# Antibody mutations against a charged multivesicular body protein

A helical surface that mixes acids, bases, amides and aliphatic side chains poses an awkward chemical problem: a binder must cover the greasy patches while compensating the polar groups it takes out of water. Here that surface belonged to a charged multivesicular body protein from the plant group Pentapetalae, and the binder was an antibody Fv.

Target sequence: MNLFNKKPDPKEALRDSKRGMQNATRGLEKEIGALQQEEKKLVAEIKRTAKTGNEAATKILARQLIRLRQQIANLQGSRAQMRHAQSSVAVGLKGANKAMETMNKWRLKSK

Starting Fv: VH: QVQLQQPGAELVKPGASVKLSCKASGYEFLIYDMHWVKQRPGRGLEWIGRILPFKDKTKYNEKFKSKATLTVDKPSSTAYMQLSSLTSEDSAVYYCAREGYSSPYSFAYWGQGTTLTVSS VL: QAVVTQESALTTSPGETVTLTCRSSTGAVGGFISPNWVQEKPDHLFTGLIGGFNNRVPGVPARFSGSLIGDKAALTITGAQTEDEAIYFCALSTRDYSVFGGGTKLTVL

Computed backbone of the complex, before any changes:
Amino acid sequence: MNLFNKKPDPKEALRDSKRGMQNATRGLEKEIGALQQEEKKLVAEIKRTAKTGNEAATKILARQLIRLRQQIANLQGSRAQMRHAQSSVAVGLKGANKAMETMNKWRLKSK
Amino acid sequence: QVQLQQPGAELVKPGASVKLSCKASGYEFLIYDMHWVKQRPGRGLEWIGRILPFKDKTKYNEKFKSKATLTVDKPSSTAYMQLSSLTSEDSAVYYCAREGYSSPYSFAYWGQGTTLTVSS
Amino acid sequence: QAVVTQESALTTSPGETVTLTCRSSTGAVGGFISPNWVQEKPDHLFTGLIGGFNNRVPGVPARFSGSLIGDKAALTITGAQTEDEAIYFCALSTRDYSVFGGGTKLTVL
Repeated sequence: MNLFNKKPDPKEALRDSKRGMQNATRGLEKEIGALQQEEKKLVAEIKRTAKTGNEAATKILARQLIRLRQQIANLQGSRAQMRHAQSSVAVGLKGANKAMETMNKWRLKSK
Repeated sequence: QVQLQQPGAELVKPGASVKLSCKASGYEFLIYDMHWVKQRPGRGLEWIGRILPFKDKTKYNEKFKSKATLTVDKPSSTAYMQLSSLTSEDSAVYYCAREGYSSPYSFAYWGQGTTLTVSS
Repeated sequence: QAVVTQESALTTSPGETVTLTCRSSTGAVGGFISPNWVQEKPDHLFTGLIGGFNNRVPGVPARFSGSLIGDKAALTITGAQTEDEAIYFCALSTRDYSVFGGGTKLTVL
């Protein structure tokens, strides 16, 4: 085996993929939190604007709030998909270990 | 339908300033970020900054913060970018681009670009 | 700031599936990364394709999809067509900045 021919360990490749997905999930969580803070600020601004009687400005801000909530929902969906992929990797590792345990039991019994 | 109209070309002299326009139509101008993007041949795309018209809230690429100033005229639904102290390095195509409905900070709709030539 | 890296060129054929990738110098396309895919056709015709992770801009054909593959963002064209010959830019965004990749020239022969 030469220094330029590196074969990835299947378990190491899965652990690297899991770590990458965890980092991406933390990034999404940060953005979701930031948008939720913007949502709180926008709700407060809508209340202040509504008290002034400015109906046109209030309607514009309400449309922005609807859009912001959709943005948050989309990112929450992406986070759920990433968490599901992380769970699927863990199930794959457990399934491979169970298959090996099952084959070992069958081999021992076939004596 | 979303449209972003930009003049096709601008010719200016070094040292001058220019104010590039982007007239928006077909959507609620005040509540979508408008981006500005620079393109030079072989140099790809460079993000200059964005503005949210409702609050005149801006974010700039640090590289451009002393070069570009983003403003809007709310009654005409027009975004502007002023470029100051022009040099040949500023010769490029400049685009405005609006973010998408549900995708923050995205580049969903683009103007056709203004070709800025800085020449004596 | 991150450096965003894309393949410089790819070649495919009509009907084939092709995947373009986009990665960040700061590691995984993690953190607050909102991958955006943009198409440039001749004479500076720019069109947004995908916003966020897989939100197609209205009017964009369903053959375009976005995803995450490991630590990269990916744009997949399922059943490429000759009109898909273009340059494709990835942009990675946070609240504070956006950075474009160098673009991938897709040739459809």

All structures and binding effects came from computation, and none was measured. Each candidate was made from the working design, the best up to that point. Numbering is sequential along each chain, with binder residues marked VH or VL.

## VH P104A

Introducing VH P104A was predicted to leave binding about the same. In CDR-H3, proline had rested against target Q71, which alanine only grazed. VH Y101 lost its backbone hydrogen bond to that glutamine, but new packing on target I60 and Q70 may have compensated. Proline was retained.

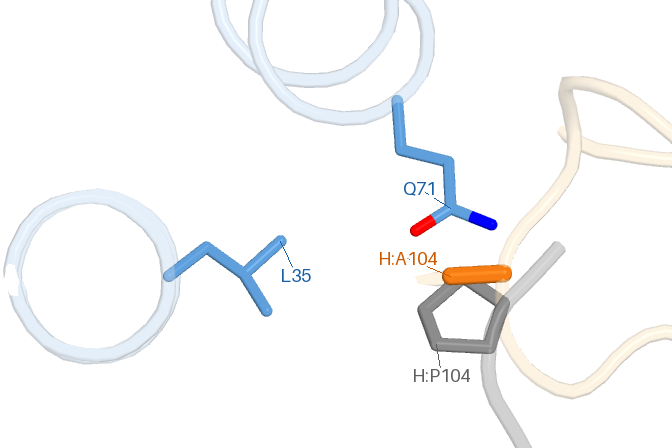
VH P104A near target L35 and Q71, with the old side chain gray, the new one orange and target residues blue. In every panel, a dashed line is a polar contact in that particular model; the text follows the consensus of the predictions, so the two can differ.

## VL F32D

Benchmarked against the working design, VL F32D ranked lower for predicted binding and was dropped. This CDR-L1 phenylalanine had no consistent target contact, yet the aspartate candidate could not be placed reliably. The contacts did not explain the loss.

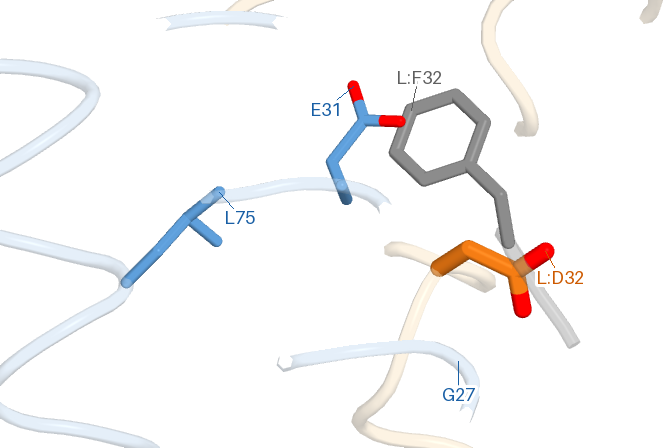
VL F32D with target G27, E31 and L75.

## VH K55E

Versus the working design, VH K55E was predicted to bind worse. The CDR-H2 lysine had formed a salt bridge with target E45, and reversing its charge left no dependable pose. Repulsion between the two carboxylates was a likely cause, and lysine stayed.

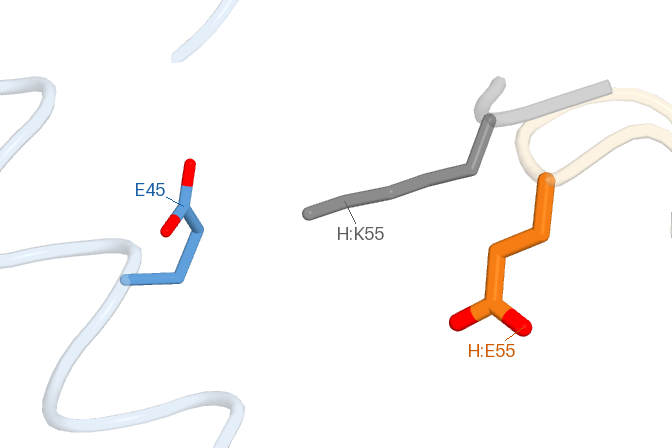
VH K55E beside target E45.

## VH F54Y

Binding was modelled for VH F54Y, and the mutation helped. The CDR-H2 ring still packed on target E45 and L61, and tyrosine added a hydrogen bond to that glutamate. Elsewhere, VH Y105 gained a hydrogen bond to target E31 and packing appeared on target I60 and Q70, while losses included the salt bridge from VH K57 to target E38. No single contact clearly explained the gain. This candidate became the working design.

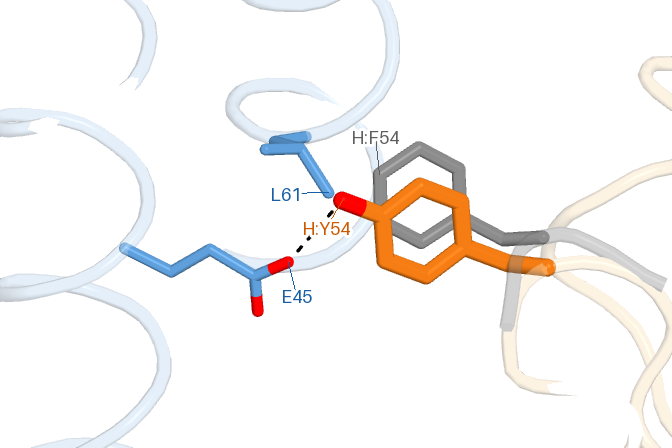
VH F54Y with target E45 and L61.

## VH E28Y

The VH E28Y candidate showed greatly reduced predicted binding and was discarded. The CDR-H1 glutamate had packed on target I60 and paired with target R63, whereas tyrosine gave no convincing placement. A bulky neutral ring probably could not replace the salt bridge.

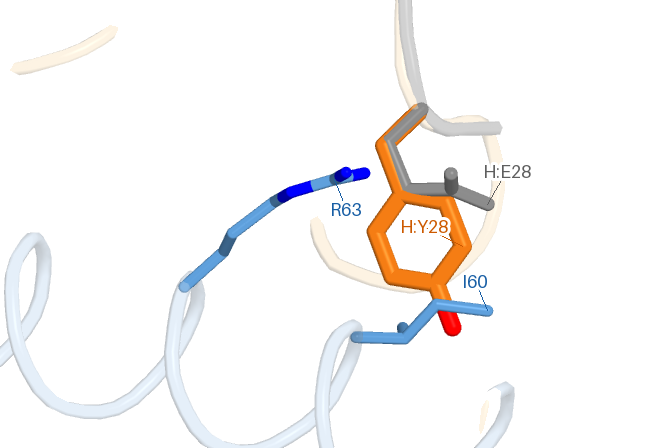
VH E28Y laid onto the earlier design's pose, near target I60 and R63.

## VH I31V and VH Y32S

The pair VH I31V and VH Y32S was flagged as sharply down in predicted affinity. In CDR-H1, isoleucine had packed on target R63 and Q64 and made a backbone hydrogen bond to target R67, against which the tyrosine lay. With both side chains smaller, the pose was uncertain. Lost packing was a plausible cause, although the two effects could not be separated. Neither mutation was kept.

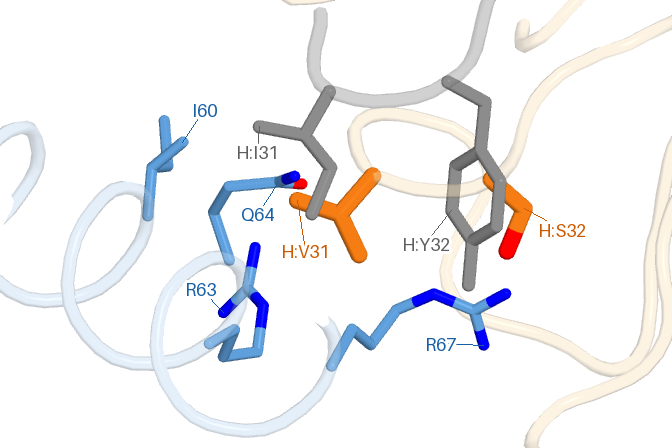
VH I31V and VH Y32S with target I60, R63, Q64 and R67.

## VH Y32W

Introducing VH Y32W was predicted to lower binding greatly. Tryptophan still lay against target R67, but VH G100 and VH Y101 lost their backbone hydrogen bonds to it. The larger ring may have disturbed the fit around this arginine, outweighing a restored salt bridge from VH K55 to target E45. Tyrosine stayed.

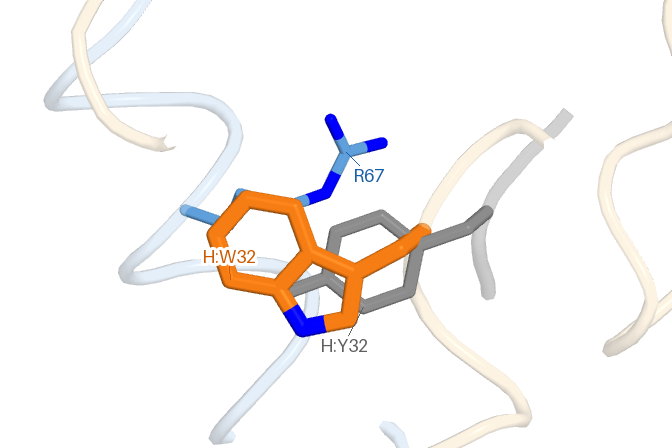
VH Y32W beside target R67.

## VH K55Y

Benchmarked against the working design, VH K55Y ranked higher for predicted binding and was carried forward. By this stage lysine only brushed target E45. Tyrosine packed against it and formed a hydrogen bond, taking over both roles from VH Y54, while VL F53 gained packing on target M82. A rigid ring bearing a hydroxyl may have engaged the glutamate more steadily than flexible lysine.

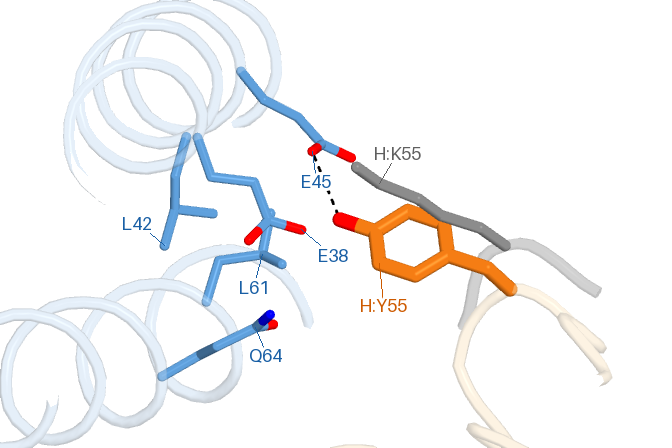
VH K55Y with target E38, L42, E45, L61 and Q64.

## VL G31E and VL D96S

Versus the working design, VL G31E with VL D96S was predicted to bind better, and both were adopted. The new CDR-L1 glutamate, like the glycine, only skimmed the target, and VL position 96 in CDR-L3 made no lasting contact before or after. However, neighbouring VL F32 now packed on target G27, L28 and E31, while VL I33 and VH S102 each lost a contact. The benefit seemed indirect and could not be assigned to either mutation alone.

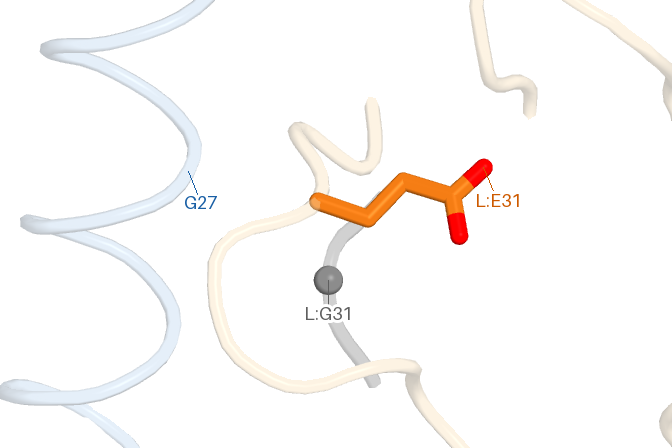
VL G31E near target G27, with the old binder laid onto the new pose.

## VH S102L

Binding was modelled for VH S102L, and the mutation hurt. The CDR-H3 serine had packed on target Q70 and hydrogen-bonded to target N74, and leucine kept only the packing. The pose shifted, and VL F32 lost contact with target G27 and L28. A small polar side chain appeared to fit better, and serine remained.

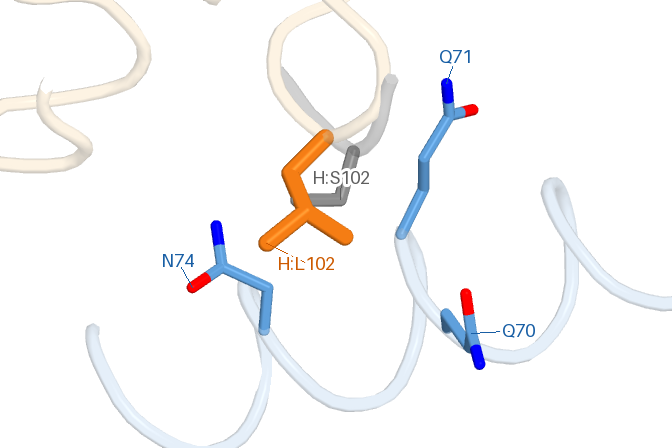
VH S102L with target Q70, Q71 and N74.

## VL F32L

The VL F32L candidate showed reduced predicted binding and was set aside. Phenylalanine had covered target G27, L28, E31 and L75, whereas leucine held no steady contact. Hydrophobicity alone seemed insufficient, perhaps because a broad ring better filled the space over the target glycine.

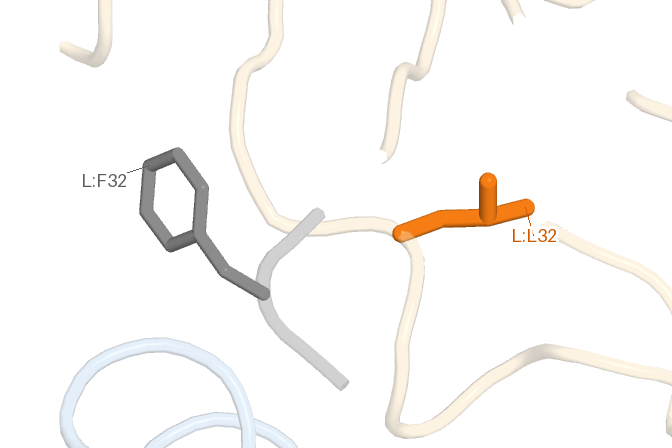
VL F32L, with the old binder laid onto the new pose and no target residue close enough to draw.

## VH Y54F

The reversion VH Y54F was flagged as down in predicted affinity, so tyrosine stayed. Both rings packed on target I60 and L61, and the earlier hydrogen bond to target E45 was already gone. The contacts therefore left the preference for tyrosine unexplained.

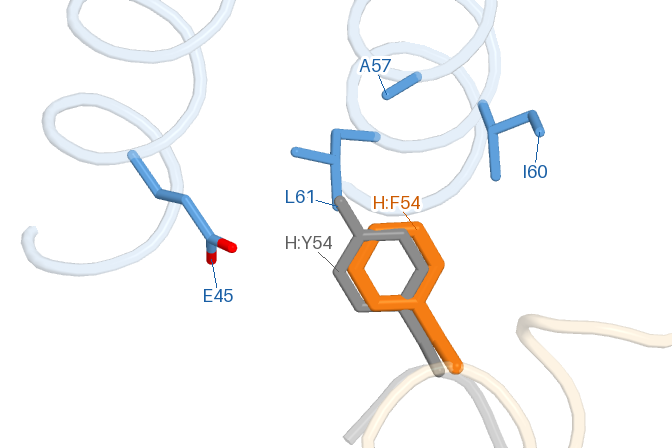
VH Y54F with target E45, A57, I60 and L61.

## VH G100R

Introducing VH G100R was predicted to weaken binding severely. The CDR-H3 glycine had made a backbone hydrogen bond to target R67. Arginine instead formed a salt bridge with target E31, in a shifted pose that lost packing on target I60 and Q70. The new ion pair apparently could not repay that disruption, and glycine was kept.

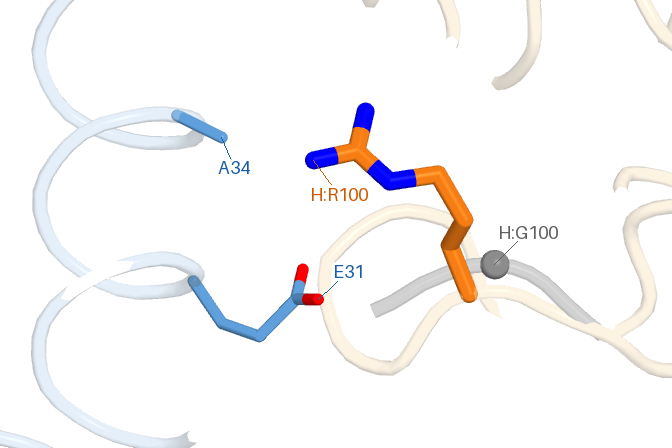
VH G100R near target E31 and A34, with the old binder laid onto the new pose.

## VH Y101K

Benchmarked against the working design, VH Y101K ranked far lower for predicted binding and was rejected. The CDR-H3 tyrosine had packed on target R67 and Q70, with its backbone hydrogen-bonded to the arginine. Lysine yielded no reliable pose, plausibly because it removed the ring and brought like charges together.

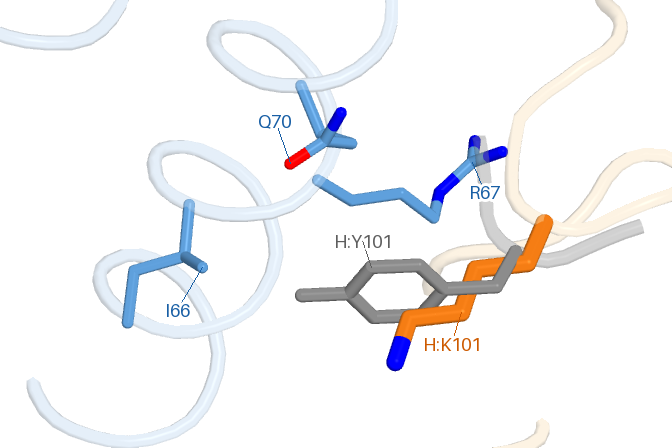
VH Y101K with target I66, R67 and Q70.

## VH Y55I and VH S102R

Versus the working design, VH Y55I with VH S102R was predicted to bind far worse. The pair replaced residues that had hydrogen-bonded to target E45 and N74, respectively, and the complex could not be modelled with confidence. Either the missing hydroxyls or arginine's bulk could have contributed. Neither mutation was carried forward.

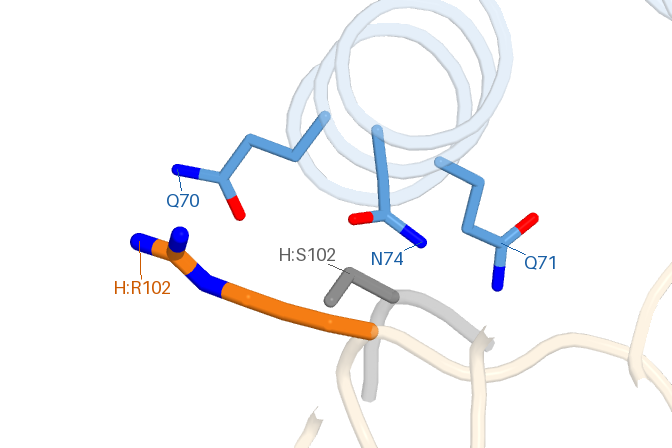
VH S102R with target Q70, Q71 and N74.

## VH P104D

Binding was modelled for VH P104D, and the mutation hurt badly. Proline's packing on target Q71 gave way to faint contact with target Q71 and L75. VH S103 gained hydrogen bonds to that glutamine, but VH S102 and VH Y105 lost theirs to target N74 and E31. Since alanine had been tolerated earlier, the added carboxylate was a likelier cause than the missing ring. Proline stayed.

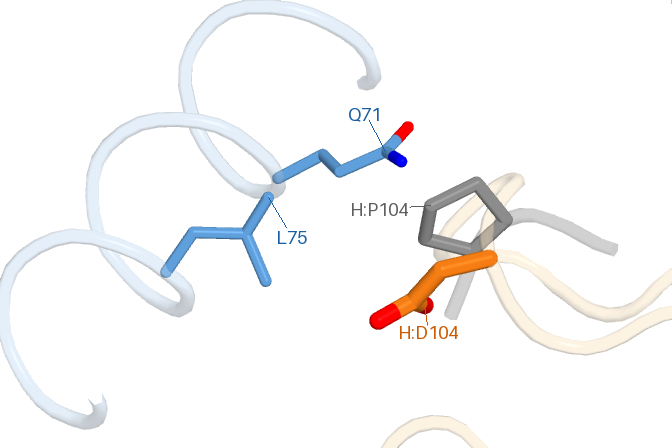
VH P104D with target Q71 and L75.

## VH Y55P

The VH Y55P candidate showed reduced predicted binding and was not kept. Proline made no persistent contact, giving up tyrosine's packing and hydrogen bond at target E45, and VL R95 lost its salt bridge to target E31. New CDR-H1 contacts with target R63, Q64 and R67 apparently did not compensate.

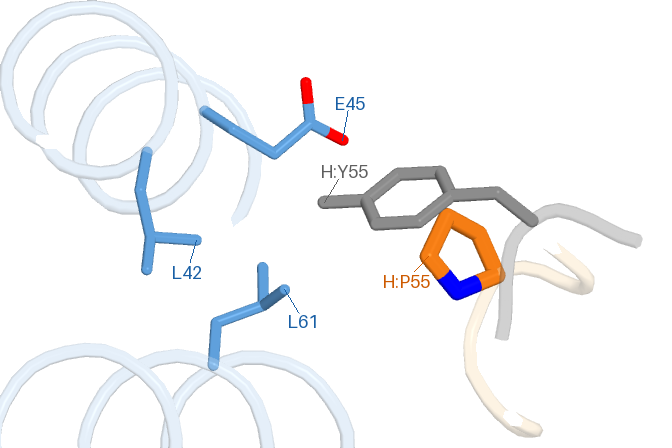
VH Y55P with target L42, E45 and L61.

## The final design: VH F54Y, VH K55Y, VL G31E and VL D96S

The best design carried these four mutations and ranked far above the start for predicted binding. Its interface was modelled with moderate confidence.

Final Fv: VH: QVQLQQPGAELVKPGASVKLSCKASGYEFLIYDMHWVKQRPGRGLEWIGRILPYYDKTKYNEKFKSKATLTVDKPSSTAYMQLSSLTSEDSAVYYCAREGYSSPYSFAYWGQGTTLTVSS VL: QAVVTQESALTTSPGETVTLTCRSSTGAVGEFISPNWVQEKPDHLFTGLIGGFNNRVPGVPARFSGSLIGDKAALTITGAQTEDEAIYFCALSTRSYSVFGGGTKLTVL

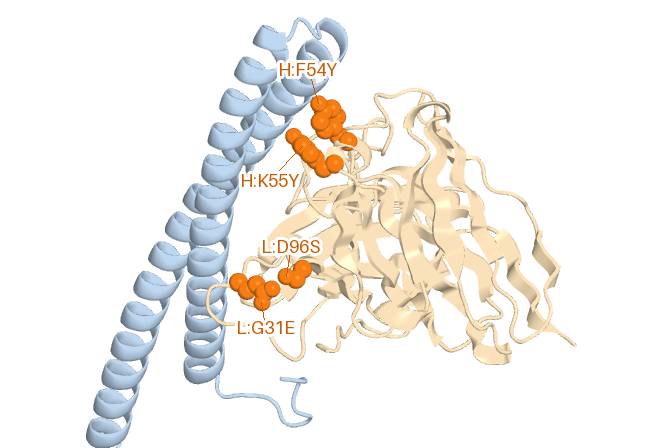
The final complex, with the target pale blue, the binder pale orange and side chains that differ from the start as orange spheres.

The predictions favored a close fit around target R67, built from a salt bridge with VH E99, tyrosines at VH 32 and 101, and backbone hydrogen bonds from VH I31, G100 and Y101. Around this core, they preferred glutamate at VH 28 for target R63, tyrosine at VH 54 over target I60 and L61, and another tyrosine at VH 55 for target E45. They also favored a small polar serine at VH 102 for target N74 and phenylalanine at VL 32 over target G27 and L28.

The predictions argued against extra bulk at VH 32, 100 or 102, acids at VH 55, VH 104 or VL 32, and lysine at VH 101. A new salt bridge or hydrogen bond did not by itself signal a better design, particularly when it came at the expense of contacts around target R67.